Target, a non-specific serine/threonine protein kinase from Eumetazoa (possibly just one domain of it): MNDTSMGEKPRSLRFTWSMKTTSSMDPPEMMDEIKKVLDLNSCDYEQRENFLLFCCHGNPADANHVQWEMEVCKLPRLSLNGVRFKRIAGTSINFKNIASKVANELKL
Starting binder, a 115-residue nanobody: QVQLQESGGGLVQAGGSLRLSCAASGSLSGFRLMTWYRQAPGKQREWVATMIGEVDPEYASSVEGRFTLSRDNAKNTVYLQMNSLKPEDTAVYYCNLKGHGQNYWGQGTQVTVSS

The predicted pose of the binder on its target:
């Protein structure tokens, strides 16, 4: 029996990494804040799972184009939620530039 | 200002095929993400497929191998070919184009797959 009436929960990470943005905020509200900050930074995104965004920045034809994922995850050891960043495409430097800017602006 | 019009939806028996079209009133160039979503009544909107720029599409696991996303730049149109349709594919399908602060949605086209 598929029970879809329960709210979906973010997956758990065993270790916190790249988590300047831990929060006790509910995951759906965290997703809304992420989208707001992405909009403010001229990033495009699409929600591929309830707590996973695929993101990009820069012109696809340019060398500065960057693609990454942002995922709201549970951090069981801390009893908090966090935002995981994963680079998909683009240089490490370009990714760190946009990802750190987004991470620093999140009000979680 | 770009307007999007979806078409090609309808009623089809399980195992059948449909081709959805998303016609844009302007050029597709400059959009980073060309995406199809779907939403069944009472359910959350679900990502189906995305073309990133002009490169190969990505698909949700529930549709991979059955759906094919393509584009025709001369007609400013994105297509979703849906084969081997199942009743769980029943939904309103929405086209979305995003790029450089622009975010355009179509009005949706109904797909109903009967058993």
């Amino acid at each position: 029996m598929n029970d879809t009436s329960m709210g979906e929960k973010p997956r758990s990470l065993r270790f916190t990494w790249s988590m300047k943005t831990t929060s006790s905020m509910d995951p759906p509200e965290m997703m809304d804040e992420i989208k707001k900050v992405l909009d403010l930074n001229s990033c495009d995104y699409e929600q591929r799972e309830n707590f996973l965004l695929f993101c990009c920045h820069g012109n696809p034809a340019d060398a500065n184009h960057v693609q990454w994922e942002m995922e709201v995850c549970k951090l069981p050891r801390l009893s908090l939620n966090g935002v995981r960043f994963k680079r998909i495409a683009g240089t490490s430097i370009n990714f760190k530039n946009i990802a750190s800017k987004v991470a620093n602006e999140l009000k979680l | 200002q770009v307007q999007l019009q979806e078409s090609g939806g309808g009623l089809v028996q399980a195992g059948g095929s449909l081709r959805l079209s998303c016609a844009a009133s302007g050029s597709l160039s400059g959009f980073r993400l060309m995406t199809w979503y779907r939403q069944a009544p009472g359910k959350q909107r679900e990502w189906v497929a995305t073309m990133i720029g002009e490169v190969d599409p990505e698909y949700a696991s529930s549709v991979e191998g059955r759906f094919t996303l393509s584009r025709d730049n001369a007609k400013n149109t994105v297509y979703l070919q849906m084969n081997s349709l199942k009743p769980e594919d029943t939904a309103v399908y929405y086209c979305n184009l995003k790029g450089h602060g622009q975010n355009y949605w179509g009005q949706g086209t109904q797909v109903t797959v009967s058993s």

Residues are numbered sequentially along each chain, so the nanobody numbers don't follow an antibody scheme. Everything below, structures and outcomes alike, is computed; no assay has tested any of it.

The modelled site is a patch of target strands, with Asp44, Tyr45, Glu46, Arg48, Phe54 and Cys56, bordered by loop residues Asn50, Gly58 and Pro60. It mixes acidic, basic and greasy character. The binder meets it with all three CDRs and some framework. Each mutant below is compared with the template, meaning the best design so far.

## Ile52Thr + Gly99Ser

Does Ile52Thr + Gly99Ser strengthen or weaken the complex with the target? In the template, Ile52 (CDR2) packs against target Phe54, while Gly99 (CDR3) makes only slight contact with Asp44.

Result: Neither, by prediction; the template stays. Thr52 touches Phe54, His65 and Gln67 only lightly, and Ser99 does no more than Gly99 did. Binder Gly101 gains a backbone hydrogen bond to Asp44, which may offset the lost greasy packing.

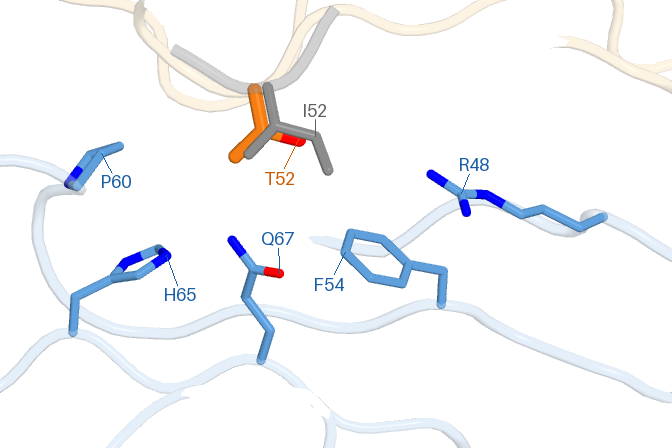
Ile52Thr close-up, with the old side chain gray, the new one orange and target residues, including Phe54, His65 and Gln67, blue. In every panel, a dashed line is a polar contact in that particular model; the text counts only contacts that most of the models share.

## Leu33Arg + Glu58Tyr

Would you be able to tell whether Leu33Arg + Glu58Tyr damages the interface? Leu33 (CDR1) packs on target Asp44, Tyr45, Phe54 and Cys56. Glu58 (CDR2) forms a salt bridge with target Arg48.

Result: Yes, binding is predicted to suffer badly, and the template stays. The model finds no reliable placement for either new residue. Likely reason: one mutation puts charge in a greasy contact and the other removes the charge facing Arg48. The pair can't say which matters more.

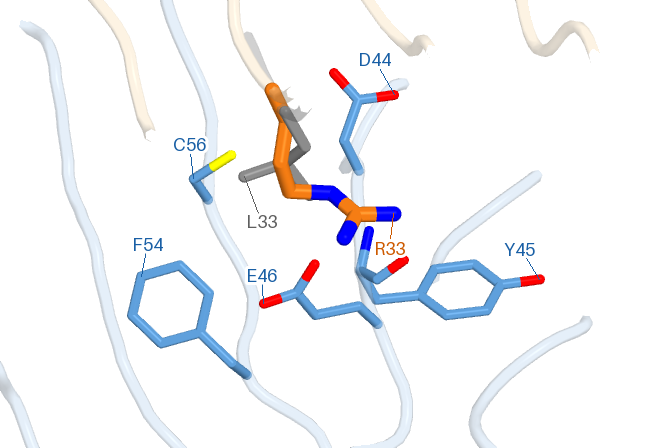
Leu33Arg laid onto the earlier design's pose, near target Asp44, Tyr45, Phe54 and Cys56.

## Leu33Gln

State how the Leu33Gln substitution alters the interaction. The template still has Leu33, packed on Asp44, Tyr45, Phe54 and Cys56. Glutamine is of similar size but polar.

Result: The interaction is greatly diminished, according to the prediction, so Leu33 stays. Gln33 has no dependable modelled position. With size nearly matched, the loss of greasy character is the likely problem.

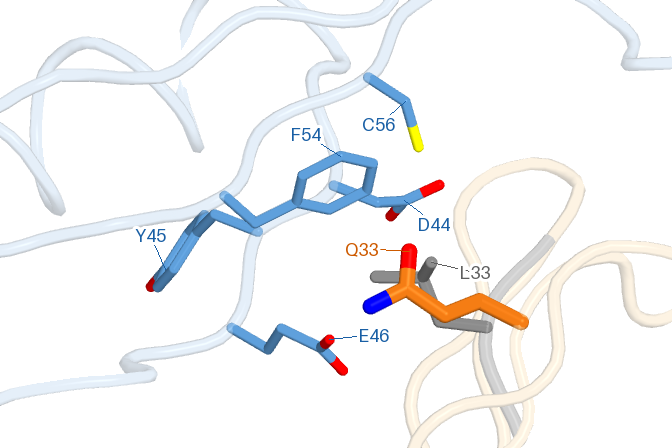
Leu33Gln laid onto the earlier design's pose, near target Asp44, Tyr45, Phe54 and Cys56.

## Thr50Lys

What's the verdict on Thr50Lys? Thr50 (CDR2) packs on target Glu46 and hydrogen-bonds to it. Lysine would bring a positive charge towards that acid.

Result: Unfavourable, with much weaker binding predicted; the template stays. The model can't place Lys50 with any certainty. Opposite charge evidently isn't enough here, and lysine's extra length may be hard to accommodate.

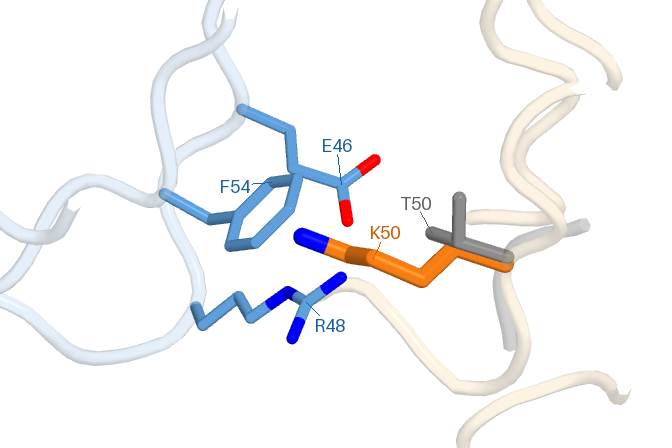
Thr50Lys laid onto the earlier design's pose, near target Glu46, Arg48 and Phe54.

## Leu33Val

Does Leu33Val strengthen or weaken the complex? Leu33 packs on Asp44, Tyr45, Phe54 and Cys56, and valine keeps the greasy character in a slightly smaller side chain.

Result: It weakens it, by a wide predicted margin, and Leu33 stays. No trustworthy pose emerges for Val33. Since valine is still hydrophobic, its smaller size is the likelier fault.

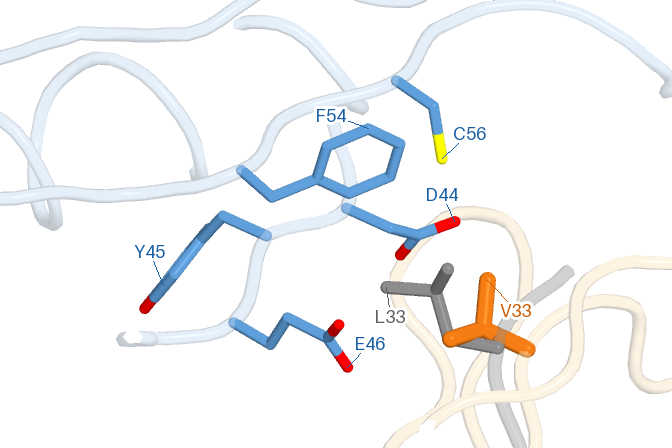
Leu33Val laid onto the earlier design's pose, near target Asp44, Tyr45, Phe54 and Cys56.

## Met34Leu + Glu58Asp

Does Met34Leu + Glu58Asp damage the interface between this binder and the target? Met34 (CDR1) has no steady contact with the target. Glu58 holds its salt bridge with Arg48, and aspartate carries the same charge on a shorter side chain.

Result: No, it likely benefits binding. The predicted gain is plain, and both mutations join the template. Leu34 still has no steady target contact, and Asp58 keeps the salt bridge with Arg48. These contacts don't explain the gain, nor which mutation supplies it.

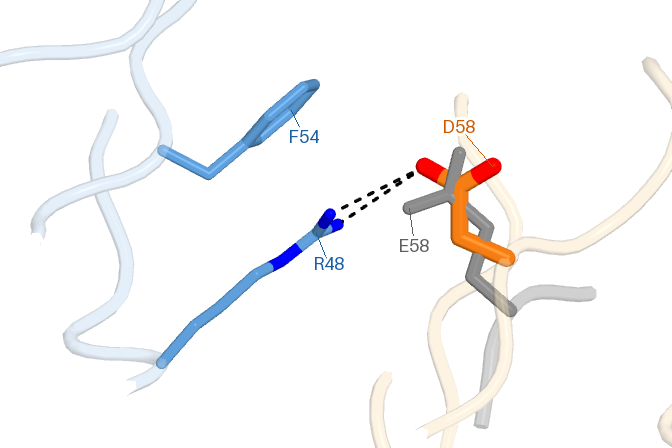
Glu58Asp beside target Arg48 and Phe54.

## Leu33Ala + Gly99Pro

How does the Leu33Ala + Gly99Pro substitution alter the interaction? In the new template, Leu33 packs on Asp44, Tyr45 and Cys56, and Gly99 makes slight contact with Asp44.

Result: The interaction is severely diminished in the prediction, so both original residues stay. Neither new residue can be placed reliably. Alanine offers far less greasy surface than leucine, a likely contributor, though proline's share is unknown.

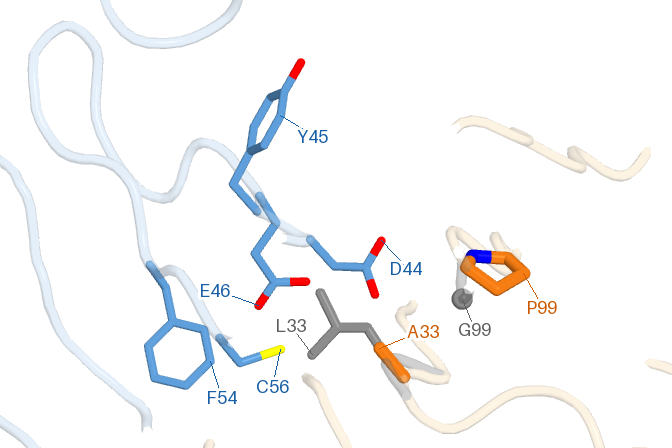
Leu33Ala + Gly99Pro laid onto the earlier design's pose, near target Asp44, Tyr45 and Cys56.

## Thr35Tyr + Thr50Val

What's the verdict on Thr35Tyr + Thr50Val? Thr35 (CDR1) and Thr50 both hydrogen-bond to target Glu46, and Thr50 also packs on it.

Result: Unfavourable, with far weaker binding expected; the template keeps both threonines. The modelled pose becomes unreliable at both positions. Tyrosine is much bulkier than threonine, and valine has no hydroxyl to hydrogen-bond with Glu46. Either could be to blame.

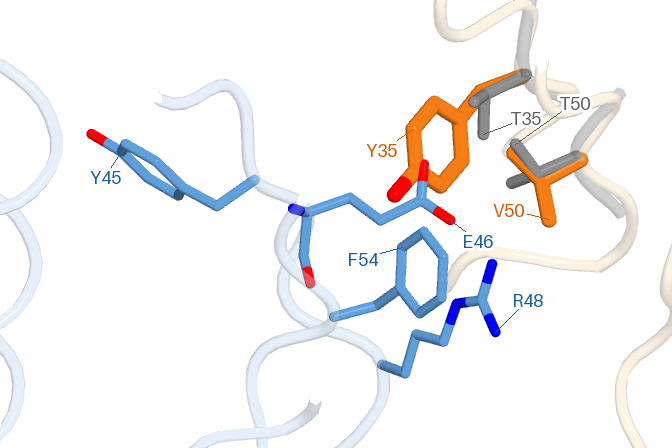
Thr35Tyr + Thr50Val laid onto the earlier design's pose, near target Tyr45, Glu46, Arg48 and Phe54.

## Gly53Tyr

Does Gly53Tyr strengthen or weaken the complex? Gly53 (CDR2) makes only slight contact with target Pro60, leaving room for an aromatic ring to add more.

Result: It does neither, by prediction, and Gly53 stays. Tyr53 does pack on Pro60, but binder Arg32 loses its own packing there. One contact seems to replace another.

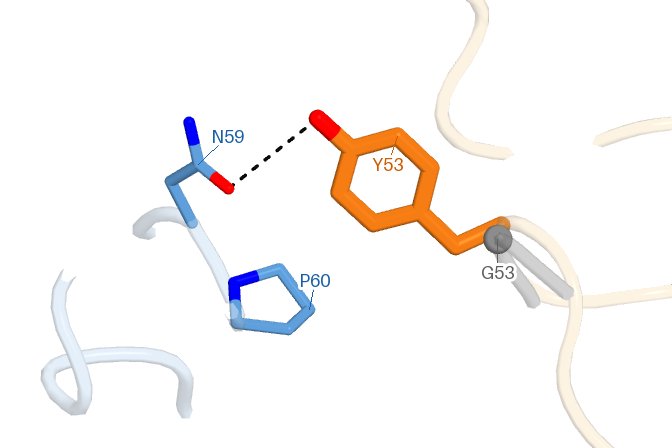
Gly53Tyr beside target Asn59 and Pro60.

## Arg32Tyr + Asp58Trp

Does Arg32Tyr + Asp58Trp damage the interface? Arg32 (CDR1) forms a salt bridge with target Asp44, packs on Asp44, Cys56, Gly58 and Pro60, and hydrogen-bonds to the backbone of Ser42 and Gly58. Asp58 pairs with target Arg48.

Result: Yes, binding likely suffers, and heavily; the template stays. The model loses its grip on both positions. Two charged partners disappear at once, which probably hurts, but their separate costs can't be read from this mutant.

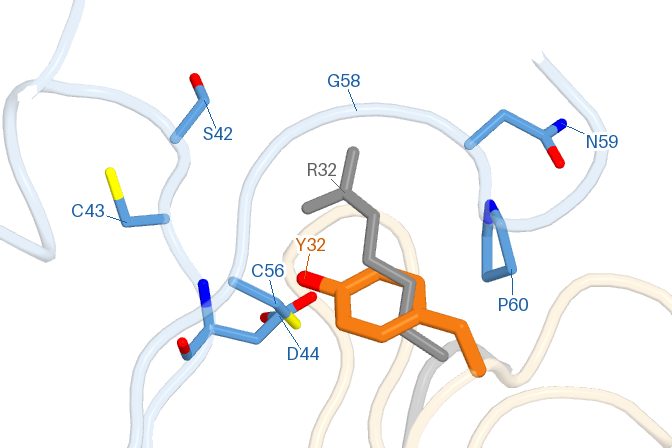
Arg32Tyr laid onto the earlier design's pose, near target Ser42, Asp44, Cys56, Gly58 and Pro60.

## Lys98Asn

State how the Lys98Asn substitution alters the interaction. The Lys98 side chain (CDR3) hydrogen-bonds to the backbone of target Tyr45. Asparagine can also hydrogen-bond, but it is shorter and uncharged.

Result: The interaction is strongly diminished, on the model's reckoning, so Lys98 stays. Asn98 has no well-defined pose. It may simply be too short to replace lysine's bond.

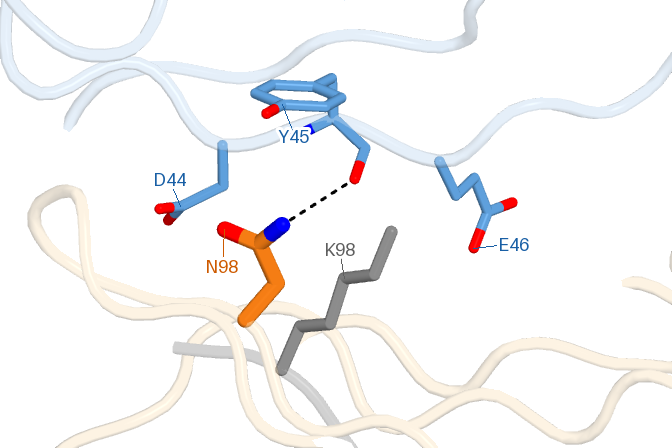
Lys98Asn near target Asp44, Tyr45 and Glu46.

## Thr50Lys, on the newer template

What's the verdict on Thr50Lys now that the template carries Leu34 and Asp58? Thr50 still packs on Glu46 and hydrogen-bonds to it.

Result: Unfavourable again, with much weaker predicted binding; Thr50 stays. Lys50 still lacks a settled position. The two carried mutations don't rescue it, and its length remains a plausible obstacle.

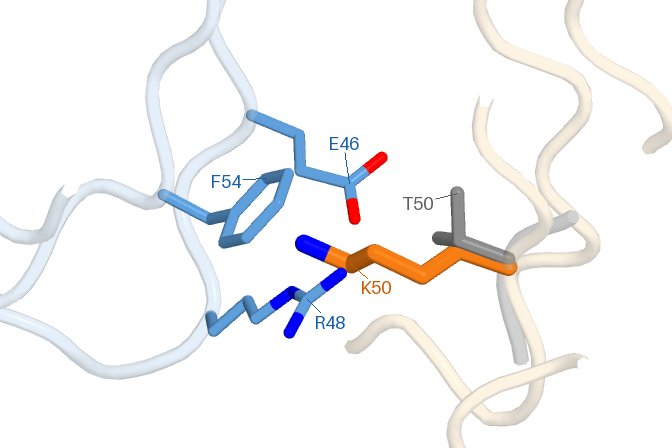
Thr50Lys laid onto the earlier design's pose, near target Glu46, Arg48 and Phe54.

## Leu33Phe

Does Leu33Phe strengthen or weaken the complex? Leu33 packs on Asp44, Tyr45 and Cys56. Phenylalanine is larger, aromatic and still greasy.

Result: It strengthens it, by a plain predicted margin, and Phe33 joins the template. Phe33 packs on Asp44, Tyr45, Glu46, Phe54 and Cys56, and binder Tyr37 gains a hydrogen bond to the backbone of Gln47. Arg32 gives up its bond to the Ser42 backbone and its packing on Pro60. The ring's broader greasy surface probably outweighs those losses.

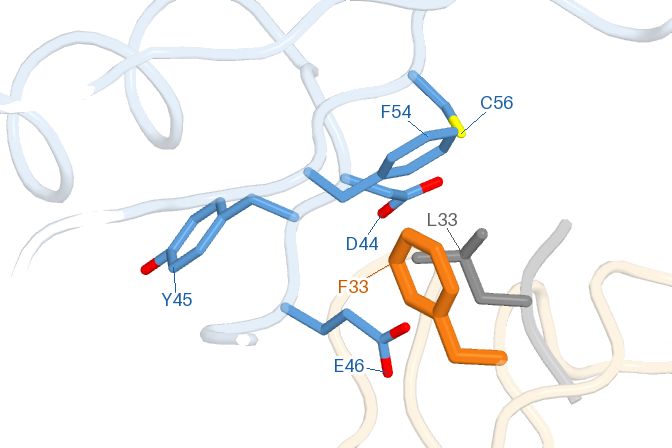
Leu33Phe beside target Asp44, Tyr45, Glu46, Phe54 and Cys56.

## Asp56Gln

Does Asp56Gln damage the interface? Asp56 (CDR2) has no steady contact with the target.

Result: No, binding likely holds at about the same level, and Asp56 stays. Gln56 hydrogen-bonds to target Gln67, yet the prediction shows no clear benefit. A single polar bond may add little here.

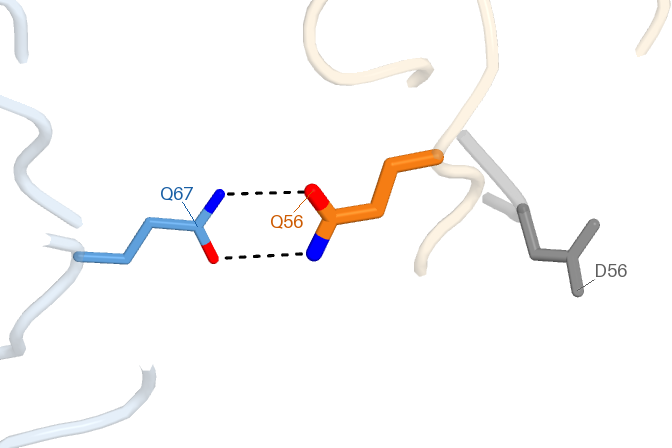
Asp56Gln beside target Gln67.

## Gly53Ser

How does the Gly53Ser substitution alter the interaction? In the current template, Gly53 has no steady target contact.

Result: It leaves the interaction essentially unaltered, by prediction, and Gly53 stays. Ser53 grazes Pro60 and nothing more. So small a side chain probably adds too little surface to matter.

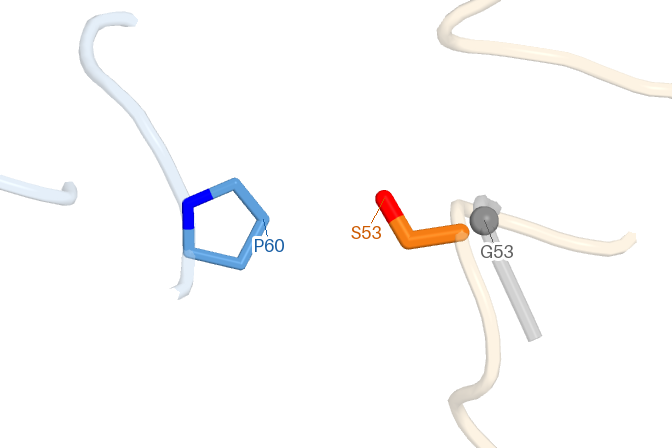
Gly53Ser beside target Pro60.

## Arg32Trp

What's the verdict on Arg32Trp? Arg32 packs on Asp44 and Cys56, keeps its salt bridge with Asp44 and hydrogen-bonds to the Gly58 backbone.

Result: Unfavourable, with far weaker binding predicted; Arg32 stays. Trp32 does pack, on Asp44, Gly58, Asn59 and Pro60. Elsewhere, Phe33 loses its packing on Tyr45, Tyr37 its bond to the Gln47 backbone, and His100 its backbone hydrogen bond to Asp44. Tryptophan's large surface apparently can't replace the positive charge facing Asp44.

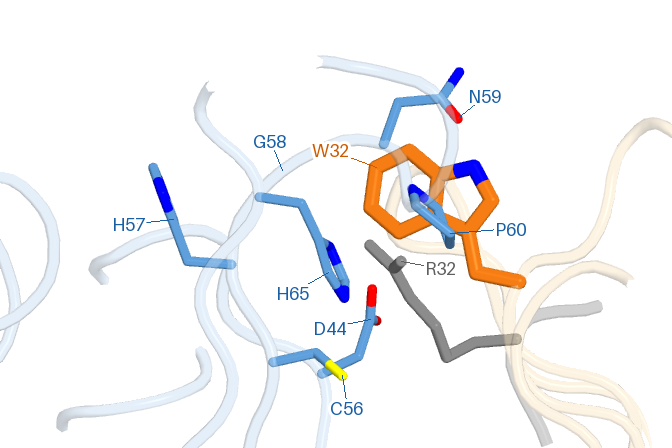
Arg32Trp near target Asp44, Cys56, Gly58, Asn59 and Pro60.

## Gly53Ser + Glu54Gly

Does Gly53Ser + Glu54Gly strengthen or weaken the complex? Neither Gly53 nor Glu54 (both CDR2) has a steady contact with the target.

Result: Neither, by prediction, so the template stays. Ser53 again only skims Pro60, and Gly54 touches nothing steadily. With so little contact before or after, a small effect is unsurprising.

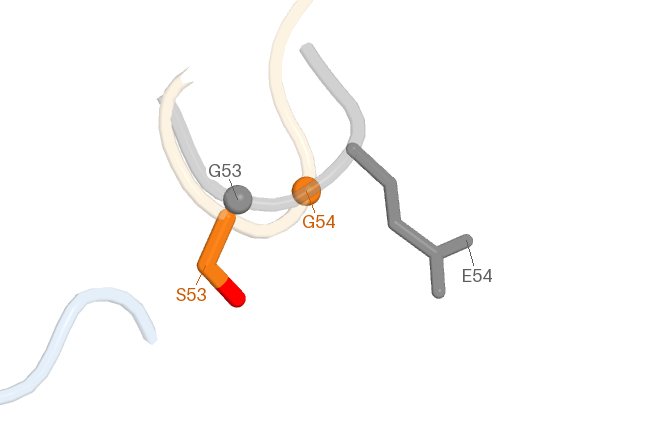
Gly53Ser + Glu54Gly, with no target residue close enough to be drawn.

## The best design

The overall best is the template carrying Met34Leu, Glu58Asp and Leu33Phe. It is predicted to bind far better than the starting design, though confidence in its modelled interface is only moderate.

Final binder: QVQLQESGGGLVQAGGSLRLSCAASGSLSGFRFLTWYRQAPGKQREWVATMIGEVDPDYASSVEGRFTLSRDNAKNTVYLQMNSLKPEDTAVYYCNLKGHGQNYWGQGTQVTVSS

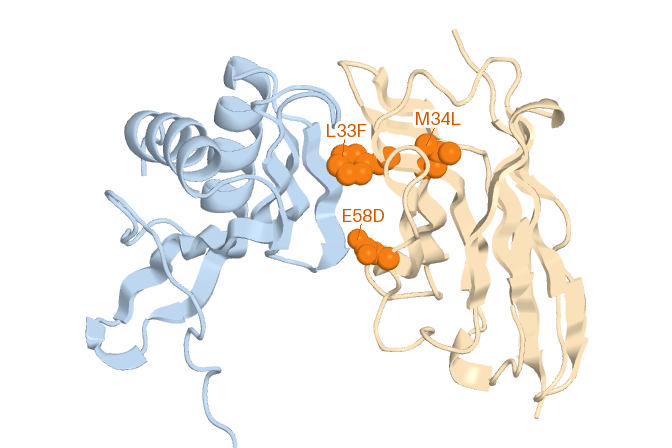
The whole final complex, target pale blue and binder pale orange, with side chains that differ from the start as orange spheres.

## What this target wants from a binder

The predictions favor a large, greasy side chain at position 33, against target Tyr45, Phe54 and Cys56. Phenylalanine does better than leucine. Valine and glutamine fail alone; alanine and arginine fail alongside other mutations.

Position 32 favors arginine, facing Asp44. Tryptophan fails alone, and tyrosine fails in a pair. Position 98 favors lysine, whose side chain reaches the Tyr45 backbone; asparagine does not substitute.

Beside Glu46, threonine is the safe choice at position 50. Lysine fails there on two templates, and valine fails together with Thr35Tyr, which leaves position 35 itself unresolved. Position 58 appears to want an acid opposite Arg48: aspartate is part of an improved pair, while tyrosine and tryptophan appear only in failing ones.

Positions 53 and 56 tolerate the changes tried, but extra contacts there bring no predicted gain. The lesson to carry away is to protect the charge pairs and the greasy centre first, and to avoid swapping either for sheer bulk or a lone new hydrogen bond at the edge.